# Side-chain changes in a minibinder against a cyclic nucleotide-binding domain protein

The target was a cyclic nucleotide-binding domain-containing protein from Chloroflexota.

Target sequence: MHEDTLARVDFFSSLDKKELQALARSCQERKYSAGTPLIKQGDTGVGLYVIISGHVKITQAVNPDRAEENLGDFGPGSVIGEMALLDDLPRSATVTAVTDVTALLLPVWEFRTTVRSHPEIALKMLSTLSRRLRKAEGQPLH

Starting binder sequence: STEEIVEELIKRIRRIFKDHDISKSLYDEFEKIVEEFKNEEDPVEILLDLLRLLARILRALEKRQ

Computed backbone of the complex, before any changes:
């Protein structure tokens, strides 16, 4: 079940079923009441979220003294904080439950533990990163 | 083995630096990670550091849009 949810993550698109199952066993299901933040801007990233049910809104304060801008509303299947698994940057935006939300959390430390057991995951993720890198340079894929 | 996967990842990232105009600061970070690997630091940590580096390269290039 969580395998199918994780398969929606672009960085995991090349993983086989065994690798997805390993990541899925490391995930935590989290529930949030309407109005509750999943992620606060500026916090240390704890991992990647995939929305299972409900809707969230993403907001960002460009200046600490200003009101936050609404960056969008996102429902089931949405992937949030994908880069938090890979980099050490603070969260760039706040994610707040608009309805009651159930989300799947893949914590950074569990991801690292899974990669220790299945290091081939990193090499498969390289192909996704490499593709996105070529796209960012404006060069065509292959 | 994890070491073999790290070796392959280093090889492919070195190709990326050869094929793309990427900042010297990111290249210096890459070479520091390679040196840590040669000094037999935990290969899983090296693997994750290389993935982190790639993410930072991607972010830097996307800012250039």
């Amino acid at each position: 079940m969580h395998e199918d949810t994780l398969a929606r993550v672009d960085f995991f698109s090349s993983l086989d079923k065994k690798e997805l199952q390993a990541l899925a066993r490391s995930c935590q299901e989290r529930k949030y009441s309407a109005g509750t933040p999943l992620i606060k801007q500026g916090d240390t990233g704890v991992g990647l979220y995939v929305i299972i049910s409900g809707h969230v809104k993403i907001t960002q304060a460009v200046n600490p003294d200003r009101a936050e801008e609404n960056l969008g509303d996102f429902g089931p299947g949405s992937v949030i904080g994908e880069m938090a698994l890979l980099d050490d940057l603070p969260r760039s935006a706040t994610v707040t439950a608009v309805t009651d939300v159930t989300a799947l959390l893949l914590p950074v430390w569990e991801f690292r533990t899974t990669v220790r057991s299945h290091p081939e995951i990193a090499l498969k993720m390289l192909s996704t990163l490499s593709r996105r890198l070529r796209k960012a340079e404006g060069q065509p894929l292959h | 083995s994890t070491e073999e996967i790290v070796e392959e990842l280093i090889k492919r990232i070195r190709r990326i630096f050869k094929d793309h105009d990427i900042s010297k600061s990111l290249y210096d970070e890459f070479e520091k990670i390679v040196e840590e690997f040669k000094n037999e630091e935990d290969p899983v940590e090296i693997l994750l550091d290389l993935l982190r580096l790639l993410a930072r390269i991607l972010r830097a290039l996307e800012k250039r849009q």

All structures and binding effects described here were predicted by computation, not measured.

(1) The mutant R12F/I16V/L58I was predicted to be a greatly improved binder. On the binder's third helix, L58 had touched target R132, whereas I58 also reached M83, L129 and L133. On the first helix, F12 kept the arginine's contact with target L126 and exchanged L123 for S130, while V16 stayed against target L133. Fuller coverage of a nonpolar patch probably helped, although no single change could be credited. All three were carried forward in the running best.

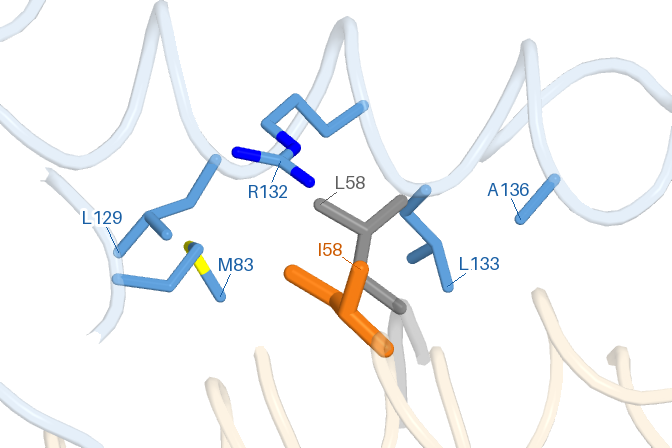
L58I beside target M83, L129, R132 and L133, with the old side chain in gray, the new one in orange and target residues in blue. In every panel, a dashed line is a polar contact in that particular model; some don't hold up in repeat predictions, and the text doesn't count them.

(2) With A55H and I58V, the binder ended up binding worse in the prediction. Binder A55 had rested on target L86 and D87, and the larger histidine lay against M83, L86 and L129. V58, one carbon smaller than isoleucine, gave up target M83 and L129, and binder R56 lost its hydrogen bond to the backbone of target D87. A polar ring may have been a poor substitute for isoleucine on this greasy surface. Neither change was kept.

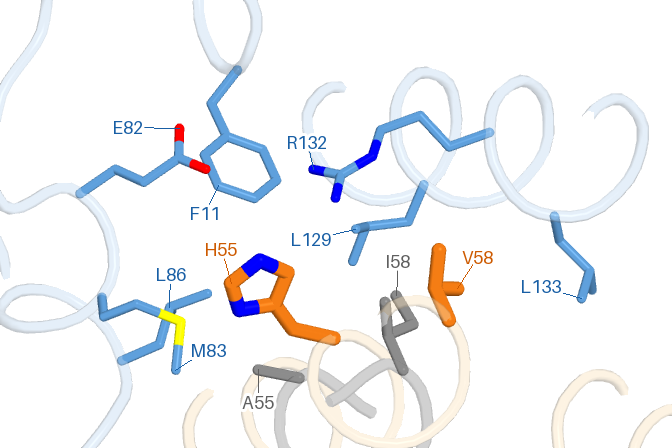
A55H and I58V with target M83, L86, L129, R132 and L133.

(3) For L47R/R52K/E62D, computed affinity was lower than that of the running best. Binder R47 retained the leucine's contacts with target P119 and A122 and added hydrogen bonds to the backbone of V115 and R116. However, binder K52 lost target D87 and D88, and the shorter D62 lost the glutamate's salt bridge to target R132. Bridges from binder D42 and E45 to target R116 and R112 also disappeared. These losses perhaps outweighed the new bonds, and the mutant was set aside.

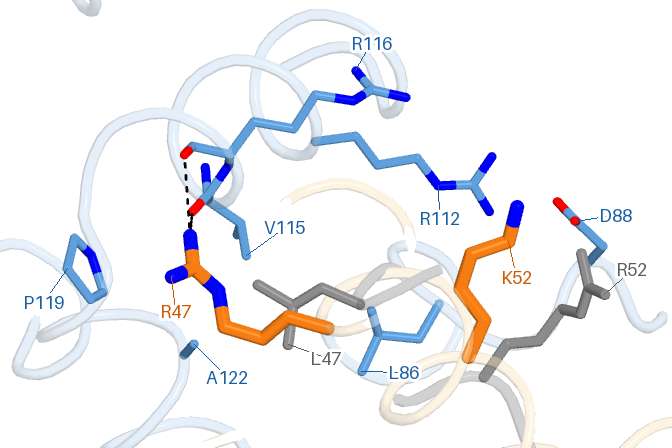
L47R and R52K with target L86, D88, R112, V115 and R116.

(4) Following L51F, the modelled complex was far less stable. The phenylalanine kept the leucine's contacts with target L86 and A122 and added L129, but binder R56 lost its hydrogen bonds to the backbone of target D87 and D88. The rigid ring may have been too bulky to let the helix settle, so that an extra contact came at a cost elsewhere. The running best kept its leucine.

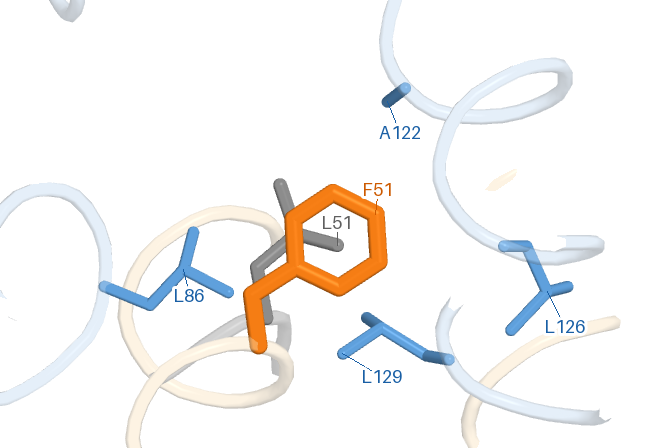
L51F among target L86, A122, L126 and L129.

(5) The sequence containing L48A was predicted to bind far more loosely. Binder L48 had lain against target R112 and V115. The mutant could not be placed reliably on the target, so its contacts were unknown. A lone methyl group presumably could not replace the leucine's nonpolar packing, and L48 was retained.

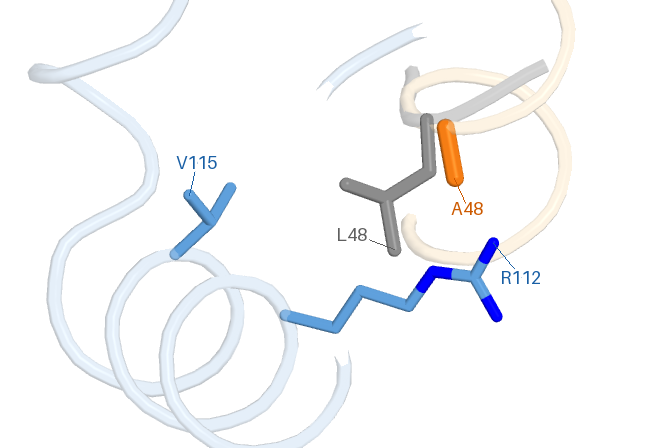
L48A with target R112 and V115.

(6) The mutant L51M/L54M behaved in the model as an improved binder. Binder L51 had touched target L86 and A122, whereas M51 lay along A122, M125, L126 and L129. M54 kept target L129 and added L133. Binder F12 moved to target L133 and R134, and binder R15 gained a salt bridge to target E137. Unbranched, flexible methionines plausibly followed the target helix more closely than leucines did. Both changes entered the running best.

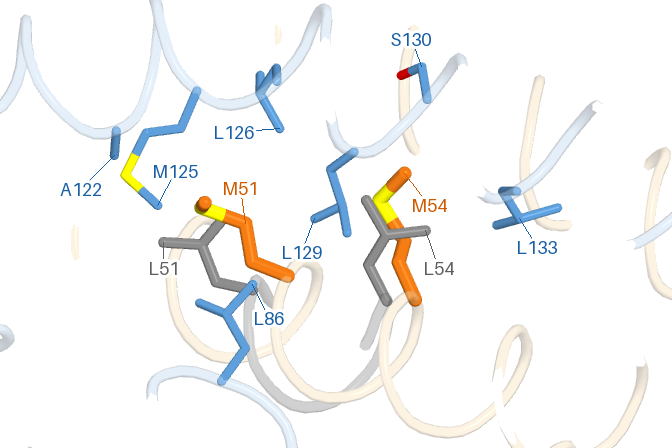
L51M and L54M with target A122, M125, L126, L129 and L133.

(7) As for V6I, the binder ended up with better predicted binding. Neither valine nor isoleucine made a lasting target contact from this first-helix position, although binder L48 gained one with target R116. The contacts did not clearly explain the improvement; altered packing within the binder was one possibility. The change was carried forward.

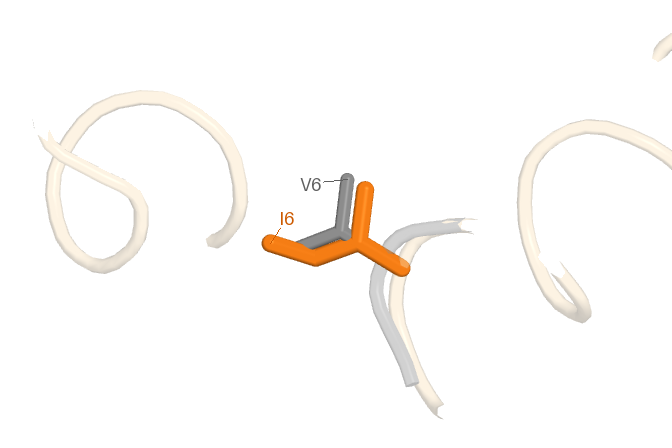
V6I on the binder, with no target residue near enough to be drawn.

(8) For R56V, predicted affinity was similar to that of the running best. Valine still touched target D87 and L89, but lacked the arginine's hydrogen bonds to the backbone of D87 and D88 and its salt bridge to D88. Those polar interactions apparently gave little net benefit, perhaps because water competed for them. Their loss was therefore unlikely to explain the L51F result by itself. R56 stayed.

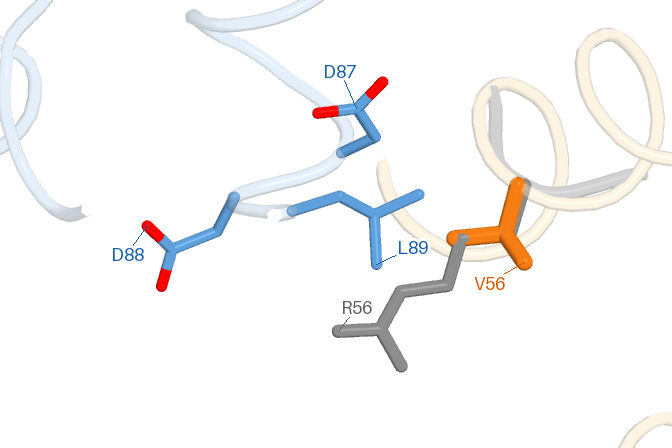
R56V beside target D87, D88 and L89.

(9) Following T2M, R52L and M54S, the complex was computed to be much less stable. Binder M54 had covered target L129, S130 and L133, but the small, polar serine made no persistent contact. Binder L52 kept target L86 and D87 while losing D88, and binder M2 reached target P119 and L123, where threonine had only grazed L123. Lost packing at position 54 seemed the likeliest cause, though it was not tested alone. None of the changes was kept.

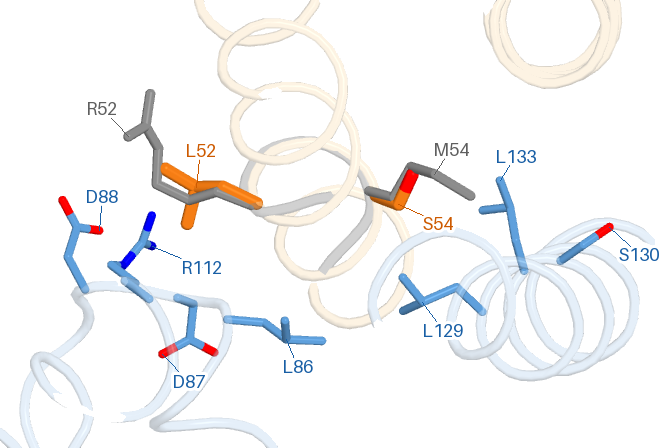
R52L and M54S with target L86, D87, D88, L129, S130 and L133.

(10) The sequence containing I5V was expected to bind about as tightly as the running best. Both side chains rested on target L123, which suggested that the smaller one sufficed there. Binder M54 lost its contact with target S130 without evident cost. The running best kept I5.

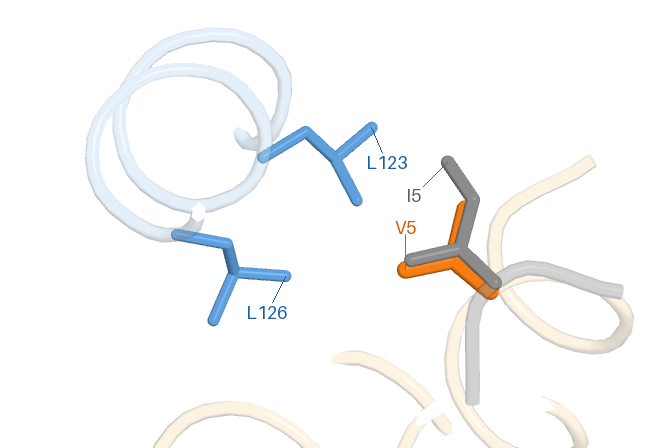
I5V near target L123 and L126.

(11) The mutant M54L/R64E was predicted to be a compromised binder. Restoring leucine at binder position 54 preserved the contact with target L129 but gave up S130 and L133. Binder R64 had only brushed target A136 and E137, and E64 made no steady contact. The salt bridge from binder R15 to target E137 also vanished. The result was consistent with a benefit from methionine's reach, although the charge reversal could have contributed. Both changes were dropped.

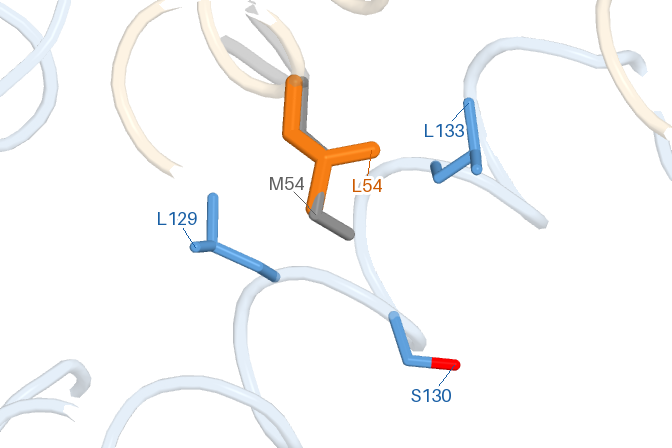
M54L against target L129, S130 and L133.

(12) With F12M and I58F, the binder ended up binding far worse in the model, and its position on the target shifted. F58 touched target L129 as well as the isoleucine's partners, M83, R132 and L133. Binder residue 12 moved from target L133 and R134 to L126, S127 and S130, while binder R15 and V16 lost target E137. The ring at position 58 may have pushed the binder aside, but removing the ring at 12 could also have mattered. The running best stood.

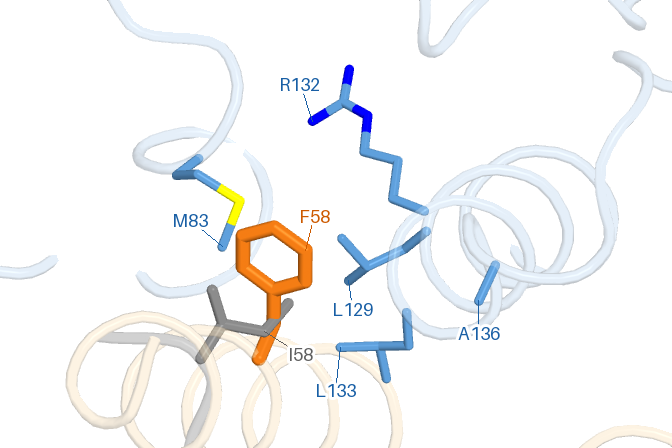
I58F among target M83, L129, R132 and L133.

(13) For M51Y/M54V/R56H, computed affinity was far lower than that of the running best. Y51 kept the methionine's partners and even formed hydrogen bonds to the backbone of target A122 and L126. V54, however, lost target S130 and L133, and H56 held target D87 but not D88 or L89. As with L51F, a ring at position 51 may have fitted poorly, here alongside reduced packing at 54. The mutant was discarded.

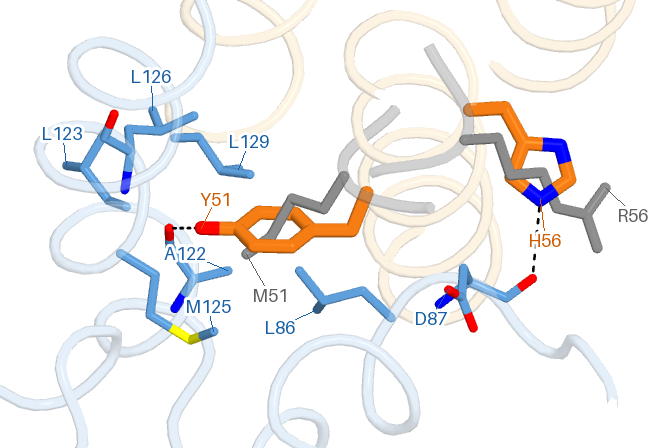
M51Y and R56H with target L86, D87, A122, M125, L126 and L129.

(14) Following R52K and R59K, the predicted complex was about equally stable. Binder K59 preserved the arginine's salt bridge to target D87 and its contact with L89. K52 kept target L86 and D87 and lost D88, but no longer sat near the like charge of target R112. Lysine thus seemed adequate at both sites, hinting that R52K was not the main liability in mutant 3. The arginines remained.

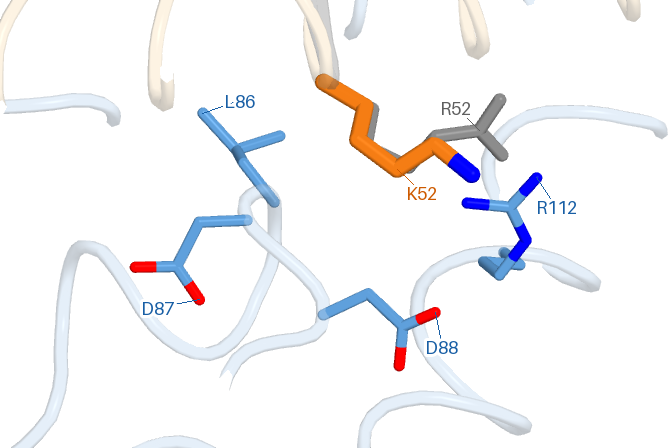
R52K with target L86, D87, D88 and R112.

(15) The sequence containing M51R, R59F and R64H was predicted to bind much more loosely. No dependable bound arrangement emerged, so only the old contacts offered clues. M51R put a charge where methionine had nestled among nonpolar target residues, including L86, M125 and L129, and R59F removed a charged partner of target D87. Either could have been costly, whereas binder R64 had scarcely met the target. None of the changes was adopted.

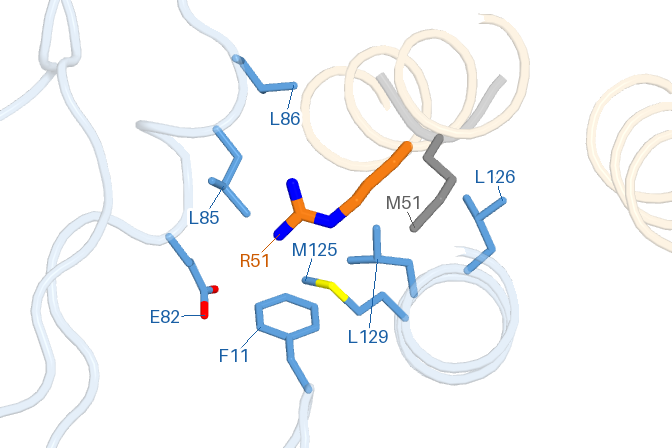
M51R with target L85, L86, M125, L126 and L129.

(16) The mutant I58S/E62D behaved in the prediction as a severely compromised binder. Serine kept the isoleucine's contact with target L133 but lost M83 and R132, and binder L48 lost target R116. Both glutamate and aspartate at binder position 62 merely skimmed target A136. Missing nonpolar bulk at position 58 was therefore the more plausible cause, though E62D could not be excluded. The running best was unchanged.

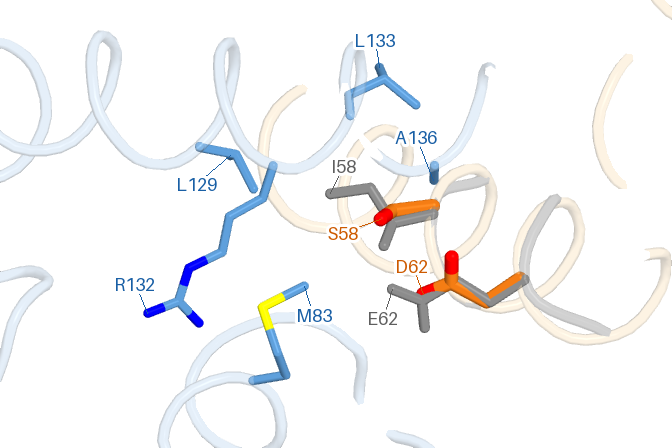
I58S and E62D with target M83, R132, L133 and A136.

The best design overall was mutant 7, which carried V6I, R12F, I16V, L51M, L54M and L58I. It was predicted to bind far better than the starting design, with a confidently modelled interface.

Final binder sequence: STEEIIEELIKFIRRVFKDHDISKSLYDEFEKIVEEFKNEEDPVEILLDLMRLMARIIRALEKRQ

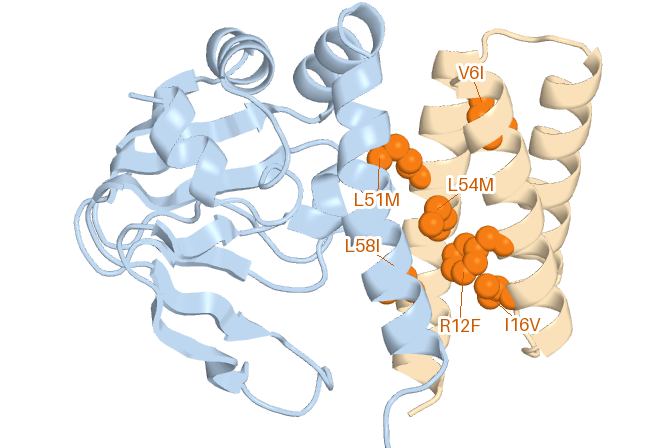
The whole final complex, with the target in pale blue, the binder in pale orange and the side chains that differ from the start as orange spheres.

The predictions favored a binder whose third helix laid nonpolar, nonaromatic side chains along the target's helices. Binder L48 met target V115 and R116, and binder M51 lay among target L86, A122, M125, L126 and L129. Binder M54 reached target L129, S130 and L133, and binder I58 met target M83, R132 and L133. On the binder's first helix, F12 and V16 added packing around target L133, while I6 helped without steady target contact. The evidence for positions 12, 16, 54 and 58, and for methionine at 51, came only from combined changes.

The edges appeared more forgiving: the predictions tolerated valine at binder position 5 or 56, and lysines at 52 and 59 beside target D87. They disfavored alanine at 48 and phenylalanine at 51, each tested alone. In combination with other changes, they also disfavored tyrosine or arginine at 51, shorter side chains at 54, histidine at 55, and smaller or aromatic residues at 58. Overall, they favored a close aliphatic fit at the center of the interface over added bulk or extra hydrogen bonds.